Substitutions in a minibinder against an HTH arsR-type domain-containing protein

The target, an HTH arsR-type domain-containing protein: MSALHPDLAQMSVDKVLAALGHPIRLAVVRTLAAHGETYCGAIDTGASPSTMTTHWRILRESGVTSQRLDGRRHYMSLRRDDLDALCPGLLDAVLAAPTGDLSR

The starting design, a 72-residue minibinder: SKEEKRVIIKLRKILSKIFHKRRKILEEGPASEEEERELRRLLREAREIVKKYEDIEPAPFAHQRWVIRYLS

In silico complex, binder last:
């Protein structure tokens, strides 16, 4: 199995919840929900590249996102079907929340 | 703080149980009265923790608070 992201059977609710527990990572998730698969470099969070590398890894290793390499670019997408299977209603709840409230 | 971390971890564990029950309902059909009571109990426990620690402001706690509210 890939060390980059887990199969559904290897995902855990606890790791998914921890991965979603940061305002930057929530902003990334909202962007992917709105736009679909997105180039990592097009996602503007205001954080440094090294900080974002850590956030990309946390999202990937929890199973929240899947990452695809195409040339020099990494593209991310939400693993929506897997998240809905593991945590029914979680993604809907996260996306329904007011943006300002979650950042606090 | 160590207290905030403990609360966040506790809420994650309760949410894990809630999602386990939600998966079971989706896969196996409508919950029994016993299963519904247990789900309501888990949601009450989560809401009490959120109410007690309402003034804690780290982002991980805020998102769990919203999820619990939404699922209630």
């Amino acid at each position: 199995m890939s060390a980059l992201h887990p199969d559904l059977a290897q995902m855990s609710v606890d790791k998914v919840l921890a991965a979603l527990g940061h305002p930057i990572r929530l902003a990334v998730v909202r962007t992917l929900a709105a736009h679909g698969e997105t180039y990592c470099g097009a996602i503007d969070t205001g954080a440094s590249p090294s900080t974002m590398t850590t956030h990309w890894r946390i999202l990937r290793e929890s199973g929240v996102t899947s990452q695809r390499l195409d040339g020099r670019r990494h593209y991310m997408s939400l693993r929506r079907d897997d998240l809905d299977a593991l945590c029914p209603g979680l993604l809907d709840a996260v996306l329904a929340a007011p943006t300002g409230d979650l950042s606090r | 703080s160590k207290e905030e971390k403990r609360v966040i971890i506790k809420l994650r564990k309760i949410l894990s149980k809630i999602f386990h029950k939600r998966r079971k309902i989706l896969e196996e059909g409508p919950a029994s009265e016993e299963e519904e009571r247990e789900l309501r109990r888990l949601l009450r426990e989560a809401r009490e923790i959120v109410k007690k620690y309402e003034d804690i402001e780290p982002a991980p706690f805020a998102h769990q608070r919203w999820v619990i509210r939404y699922l209630s």

The site is largely nonpolar and joins two stretches of the target, roughly Val13 to Pro23 and Ala85 to Pro98. The binder's first helix lies across target Val13, Asp14, Leu17 and the loop around Pro88. Its third helix runs from target Gly21 to the surface around Ala93. All structures and effects described here come from computation, and none from experiment. Each round alters the binder's current lead, initially the starting design, and is judged against it.

Round 1 tests R22F+W66L. Arg22 rests on target Pro88 and hydrogen-bonds to its backbone, while Trp66 bonds to the backbone of target Ala93 and covers Ala96, Ala97 and Pro98. The variant scores far below the start and cannot be placed reliably. Neither new side chain can form a hydrogen bond, which may matter at either position.

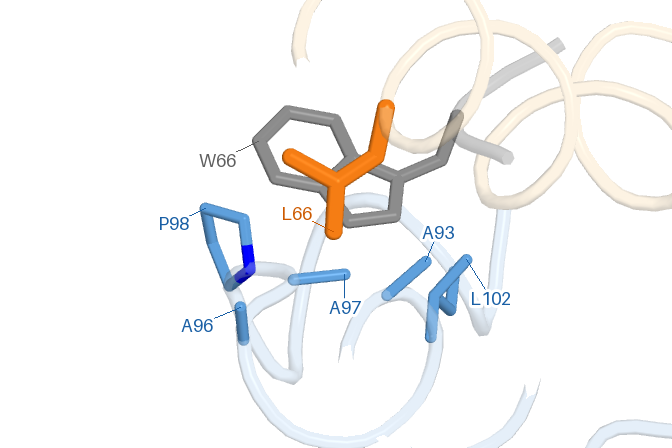
W66L overlaid on the earlier pose near target Ala93, Ala96 and Pro98, with the old side chain gray, the new one orange and target residues blue. Only one of the repeated predictions is pictured each time, with dashes for its possible hydrogen bonds; the text counts only contacts that most of the models share.

Round 2, R22I+A59L, replaces the same arginine along with Ala59, which touches target Pro23. It ranks far lower, with no dependable binding geometry. The lost bond to target Pro88 or crowding by the larger leucine could be responsible.

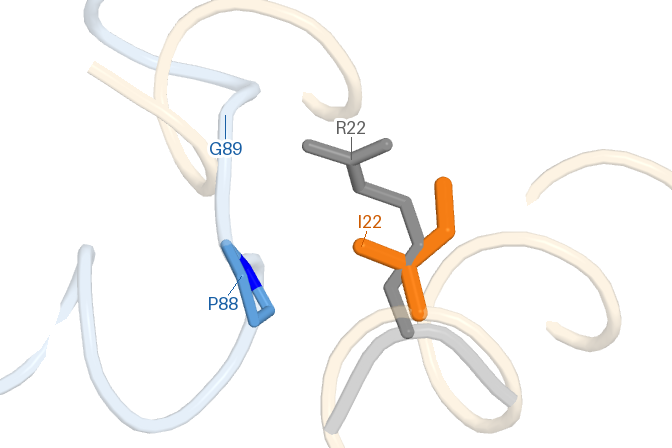
R22I overlaid on the earlier pose beside target Pro88 and Gly89.

In round 3, R22T+V67Y changes Arg22 together with Val67, which sits against target Leu90 and Ala93. The pair is predicted to be strongly deleterious, and its placement is uncertain. Threonine is probably too short for arginine's bond, and tyrosine may not fit valine's space. Arg22 is the common factor so far, though it has not been changed alone.

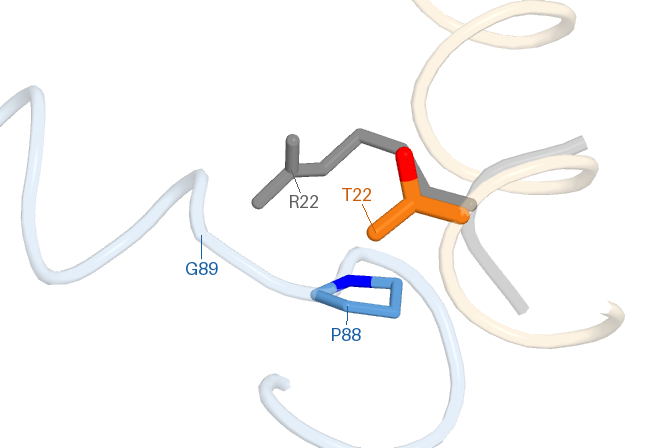
R22T overlaid on the earlier pose beside target Pro88 and Gly89.

Round 4 tries P60N+V67W, where Pro60 lies on target Gly21 and Val67 on target Leu90 and Ala93. It underperforms badly in silico, yielding no convincing complex. Both aromatic replacements of Val67 are consistent with limited room there, although each has a partner substitution that could be to blame.

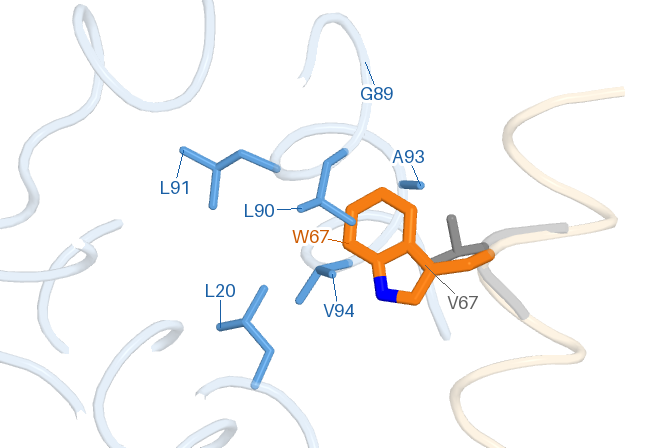
V67W overlaid on the earlier pose among target Leu20, Leu90, Ala93 and Val94.

Round 5 is R12I+E57Y. Arg12 forms a salt bridge with target Asp14 and leans on Leu17 and Ala18, whereas the binder's loop residue Glu57 has no lasting contact. The variant ranks far below the start, which remains the current lead. No reliable pose emerges, but a short, branched isoleucine may lack the reach and polarity suited to this spot.

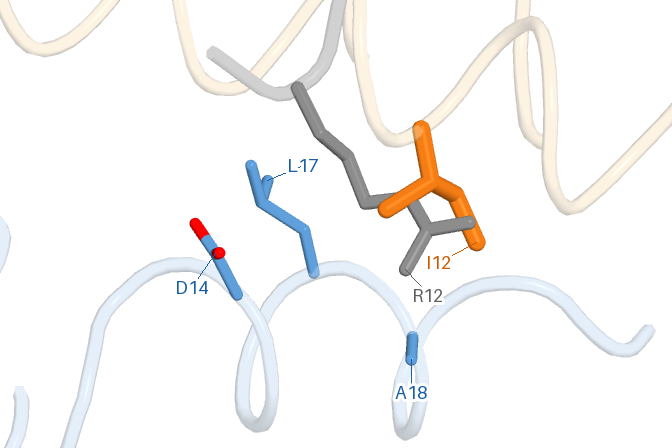
R12I beside target Asp14, Leu17 and Ala18.

Round 6 puts P60Q+A62Q into the third helix. Pro60 contacts target Gly21, and Ala62 only grazes the target's tail at Asp101, Leu102 and Arg104. This variant outperforms the start in silico and becomes the current lead. Gln62 packs against target Leu102, Gln60 just brushes Gly21, and binder His63 trades its contact with target Gly21 for Leu17. Longer side chains may help the helix reach the target, but the credit cannot be divided.

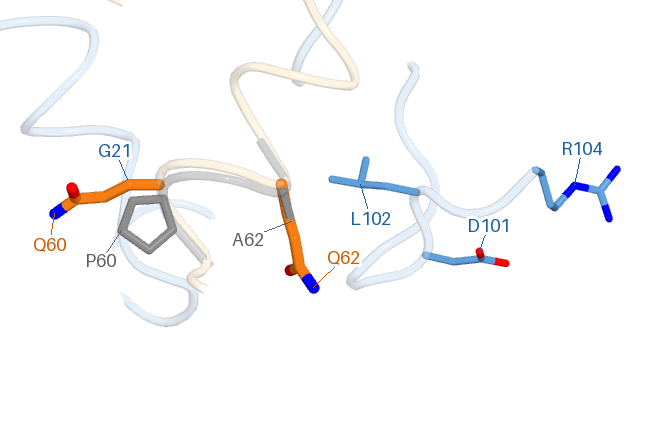
P60Q+A62Q with target Gly21, Asp101, Leu102 and Arg104.

Round 7 tests R12L+R69D. Arg12 still pairs with target Asp14, and in this lead Arg69 hydrogen-bonds to the backbone of target Arg104. The result scores far lower and has no trustworthy pose. Both polar contacts are presumably forfeited, and the binder becomes more negative, so several explanations remain open.

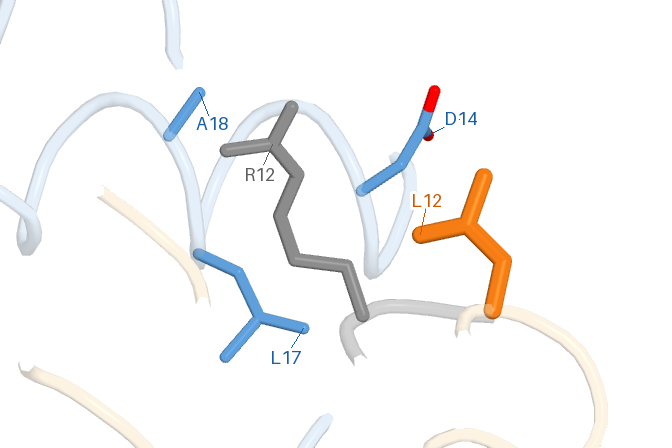
R12L beside target Asp14, Leu17 and Ala18.

Round 8, K51D+P58D, alters Lys51 in the binder's second helix and Pro58 in the following loop, neither in steady contact with the target. It ranks higher, and both substitutions are carried forward. The aspartates make no steady contact either, while binder His63 loses its hold on target Leu17 and Trp66 loses a contact with target Leu102. The contacts do not explain the gain.

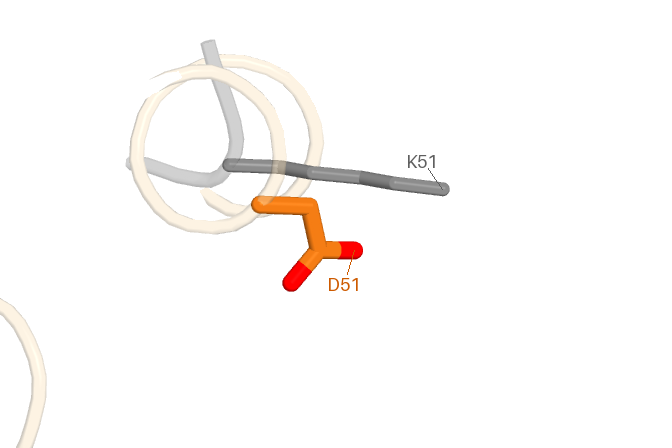
K51D, with no target residue near enough to draw.

Round 9 introduces Q62P+H63G. In the current lead, Gln62 lies against target Arg104 and bonds to its backbone, and His63 meets target Leu26 and Val94. The change is predicted to be severely deleterious. Pro62 scarcely reaches target Leu26, Gly63 has no stable contact, and binder Arg12 leaves target Ala18. Besides removing packing, adjacent proline and glycine probably destabilize the helix.

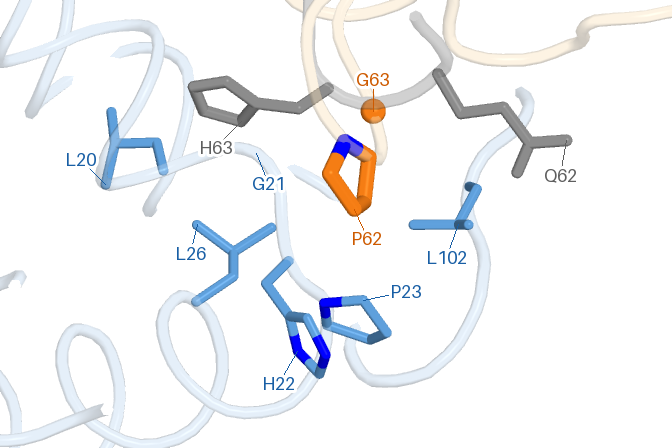
Q62P+H63G, with the old binder overlaid on the new pose, near target Leu20, Pro23, Leu26 and Leu102.

Round 10 makes the single substitution H63L, again replacing the histidine that faces target Leu26 and Val94. It scores above the current lead and takes its place. Leu63 settles on target Leu20, and new hydrogen bonds join binder Ser16 to target Asp14 and binder Gln60 to the backbone of target Leu17. Leucine likely suits this nonpolar patch better than polar histidine or glycine with no side chain. The gain comes even though binder Ala59 leaves target Pro23 and Arg12 loses both target Ala18 and its salt bridge, so that bridge appears dispensable here.

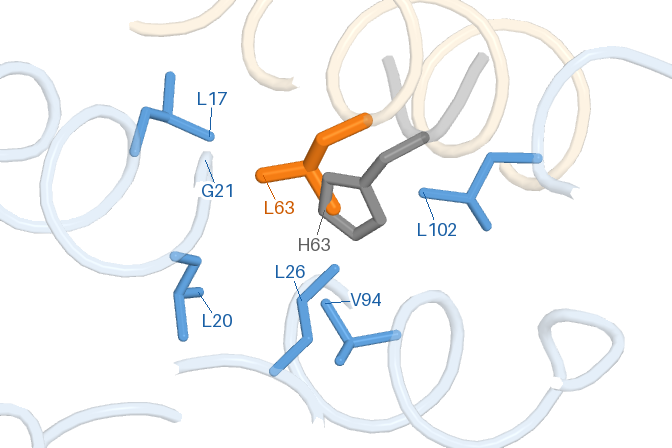
H63L among target Leu17, Leu20, Leu26 and Val94.

Round 11 tries S16A+W66K. Ser16 touches target Val13 and bonds to Asp14, and Trp66 retains its backbone bond to target Ala93 and its packing as far as Pro98. The pair is predicted to be neutral and is not kept. Ala16 hardly meets target Val13, while Lys66 bonds to the backbones of target Val94 and Ala96, close to the like charge of Arg30. Target Leu17 gains contact with binder Leu63 and loses Arg12. The new bonds may offset the losses.

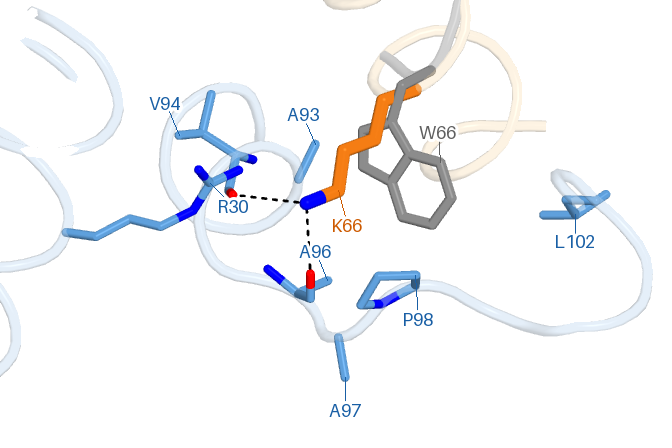
W66K near target Arg30, Ala93, Val94 and Ala96.

In round 12, L15R+R23P changes the first helix. Leu15 rests on target Leu17, and Arg23 lies along target Ala85, Leu86 and Pro88, bonding to the Leu86 backbone. The variant ranks far lower, without a settled position on the target. A proline in mid-helix and a charge against a nonpolar surface are both plausible causes.

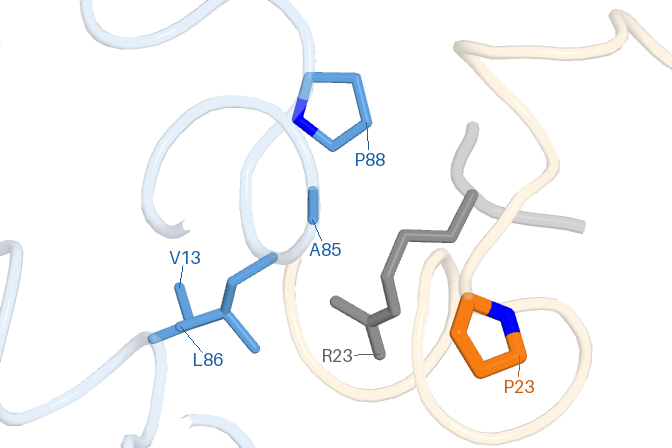
R23P overlaid on the earlier pose near target Ala85, Leu86 and Pro88.

Round 13 is K13G+R69Q. Lys13 only skims target Asp14, and Arg69 no longer has a steady partner. The variant ranks about level, leaving the current lead in place. Neither new residue engages the target, which suggests that both positions are peripheral in this design.

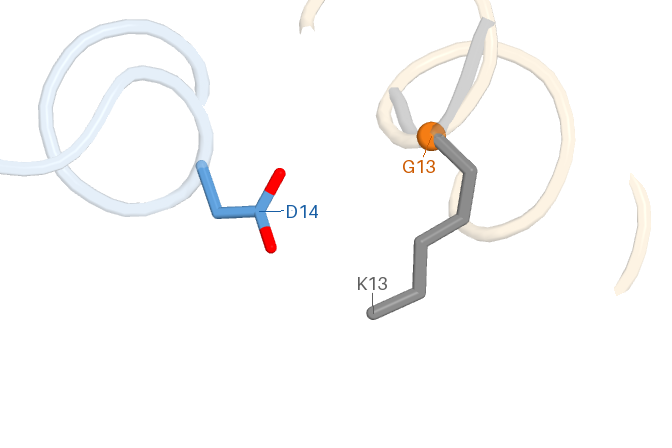
K13G beside target Asp14.

Round 14 tests Q60V+L71Q. Gln60 bonds to the backbone of target Leu17 and lies on Gly21, while Leu71 covers target Gly89. The pair underperforms heavily in silico and gives no reliable complex. Valine cannot make the hydrogen bond, and glutamine makes a nonpolar contact polar, so either could contribute.

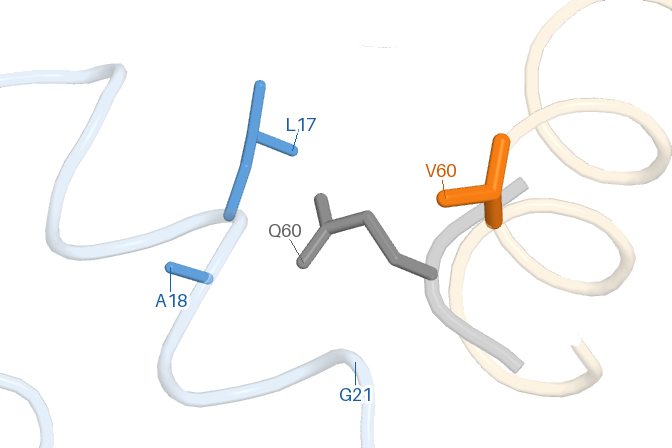
Q60V overlaid on the earlier pose near target Leu17, Ala18 and Gly21.

Round 15, Q60F, changes only the glutamine facing target Leu17 and Gly21. It scores far below the current lead, and its pose is unresolved. Here the loss belongs to position 60, where a rigid ring may be too bulky and cannot replace the hydrogen bond.

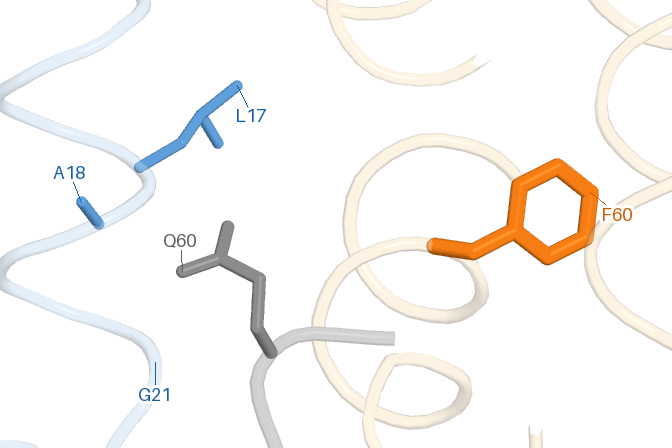
Q60F overlaid on the earlier pose near target Leu17, Ala18 and Gly21.

Round 16, Y70F, removes the hydroxyl from a ring lying on target Asp92, Ala93 and Ala96. The ranking is essentially unchanged, and tyrosine stays. Phe70 keeps the same partners, and binder Trp66 adds a contact with target Arg104. The ring, rather than its hydroxyl, seems to do the work.

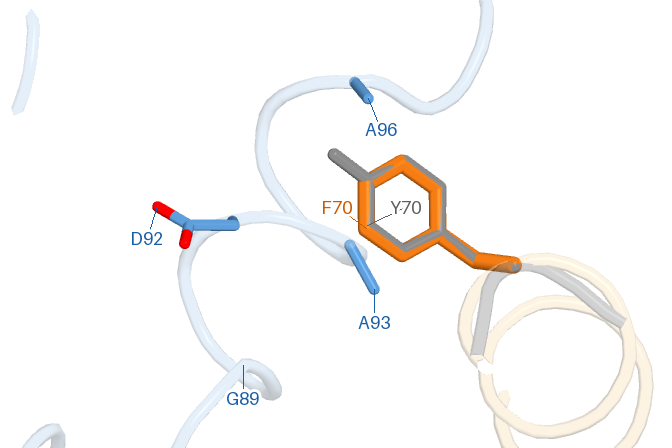
Y70F against target Asp92, Ala93 and Ala96.

Round 17 tries Q60M at the glutamine bonded to target Leu17. It is predicted to be strongly deleterious, with no credible placement. Methionine resembles glutamine in size and flexibility, so the missing amide is a likelier cause than bulk. That need may depend on the surrounding sequence, since the start adopts a pose with proline here.

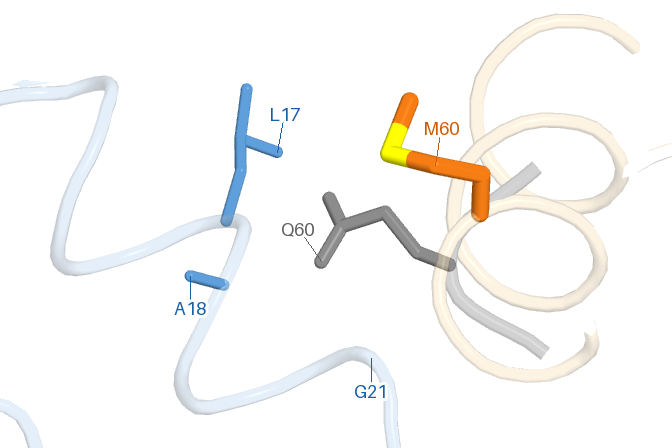
Q60M overlaid on the earlier pose near target Leu17, Ala18 and Gly21.

The best design overall is the round 10 variant, carrying K51D+P58D+P60Q+A62Q+H63L. It ranks far above the start, and its interface is predicted with confidence.

Its sequence: SKEEKRVIIKLRKILSKIFHKRRKILEEGPASEEEERELRRLLREAREIVDKYEDIEDAQFQLQRWVIRYLS

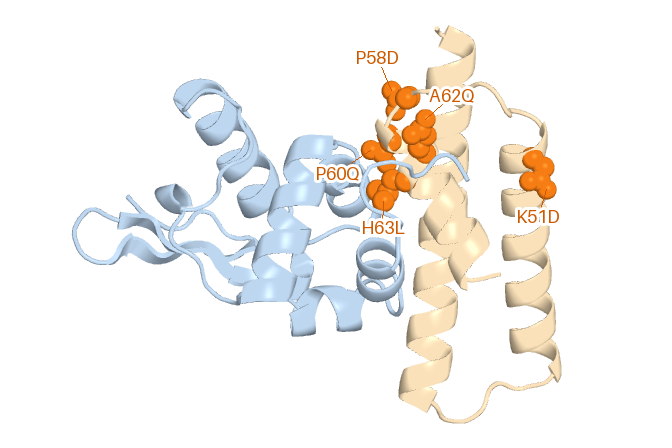
The final complex, with the target pale blue, the binder pale orange and side chains that differ from the start as orange spheres.

The predictions favor a binder that combines nonpolar packing with hydrogen bonds to the target's backbone. On the first helix, Arg12 and Leu15 cover target Leu17, the untested Phe19 sits among target Val13, Cys87, Pro88 and Leu90, and Arg22 and Arg23 reach the backbone of target Pro88 and Leu86. Keeping these long arginines is favored, though the evidence comes from paired substitutions.

On the third helix, the clearest preferences are glutamine at 60, bonding to target Leu17, and leucine at 63, against target Leu20. The models also support a compact nonpolar residue at 67, tyrosine or phenylalanine at 70 and, more tentatively, a long hydrogen-bond donor at 66. The aspartates at 51 and 58 are favored as a pair for no evident reason. The predictions argue against swapping Gln60 for a nonpolar residue and, less directly, against large rings at 67, a charge at 15 and new prolines within either contacting helix.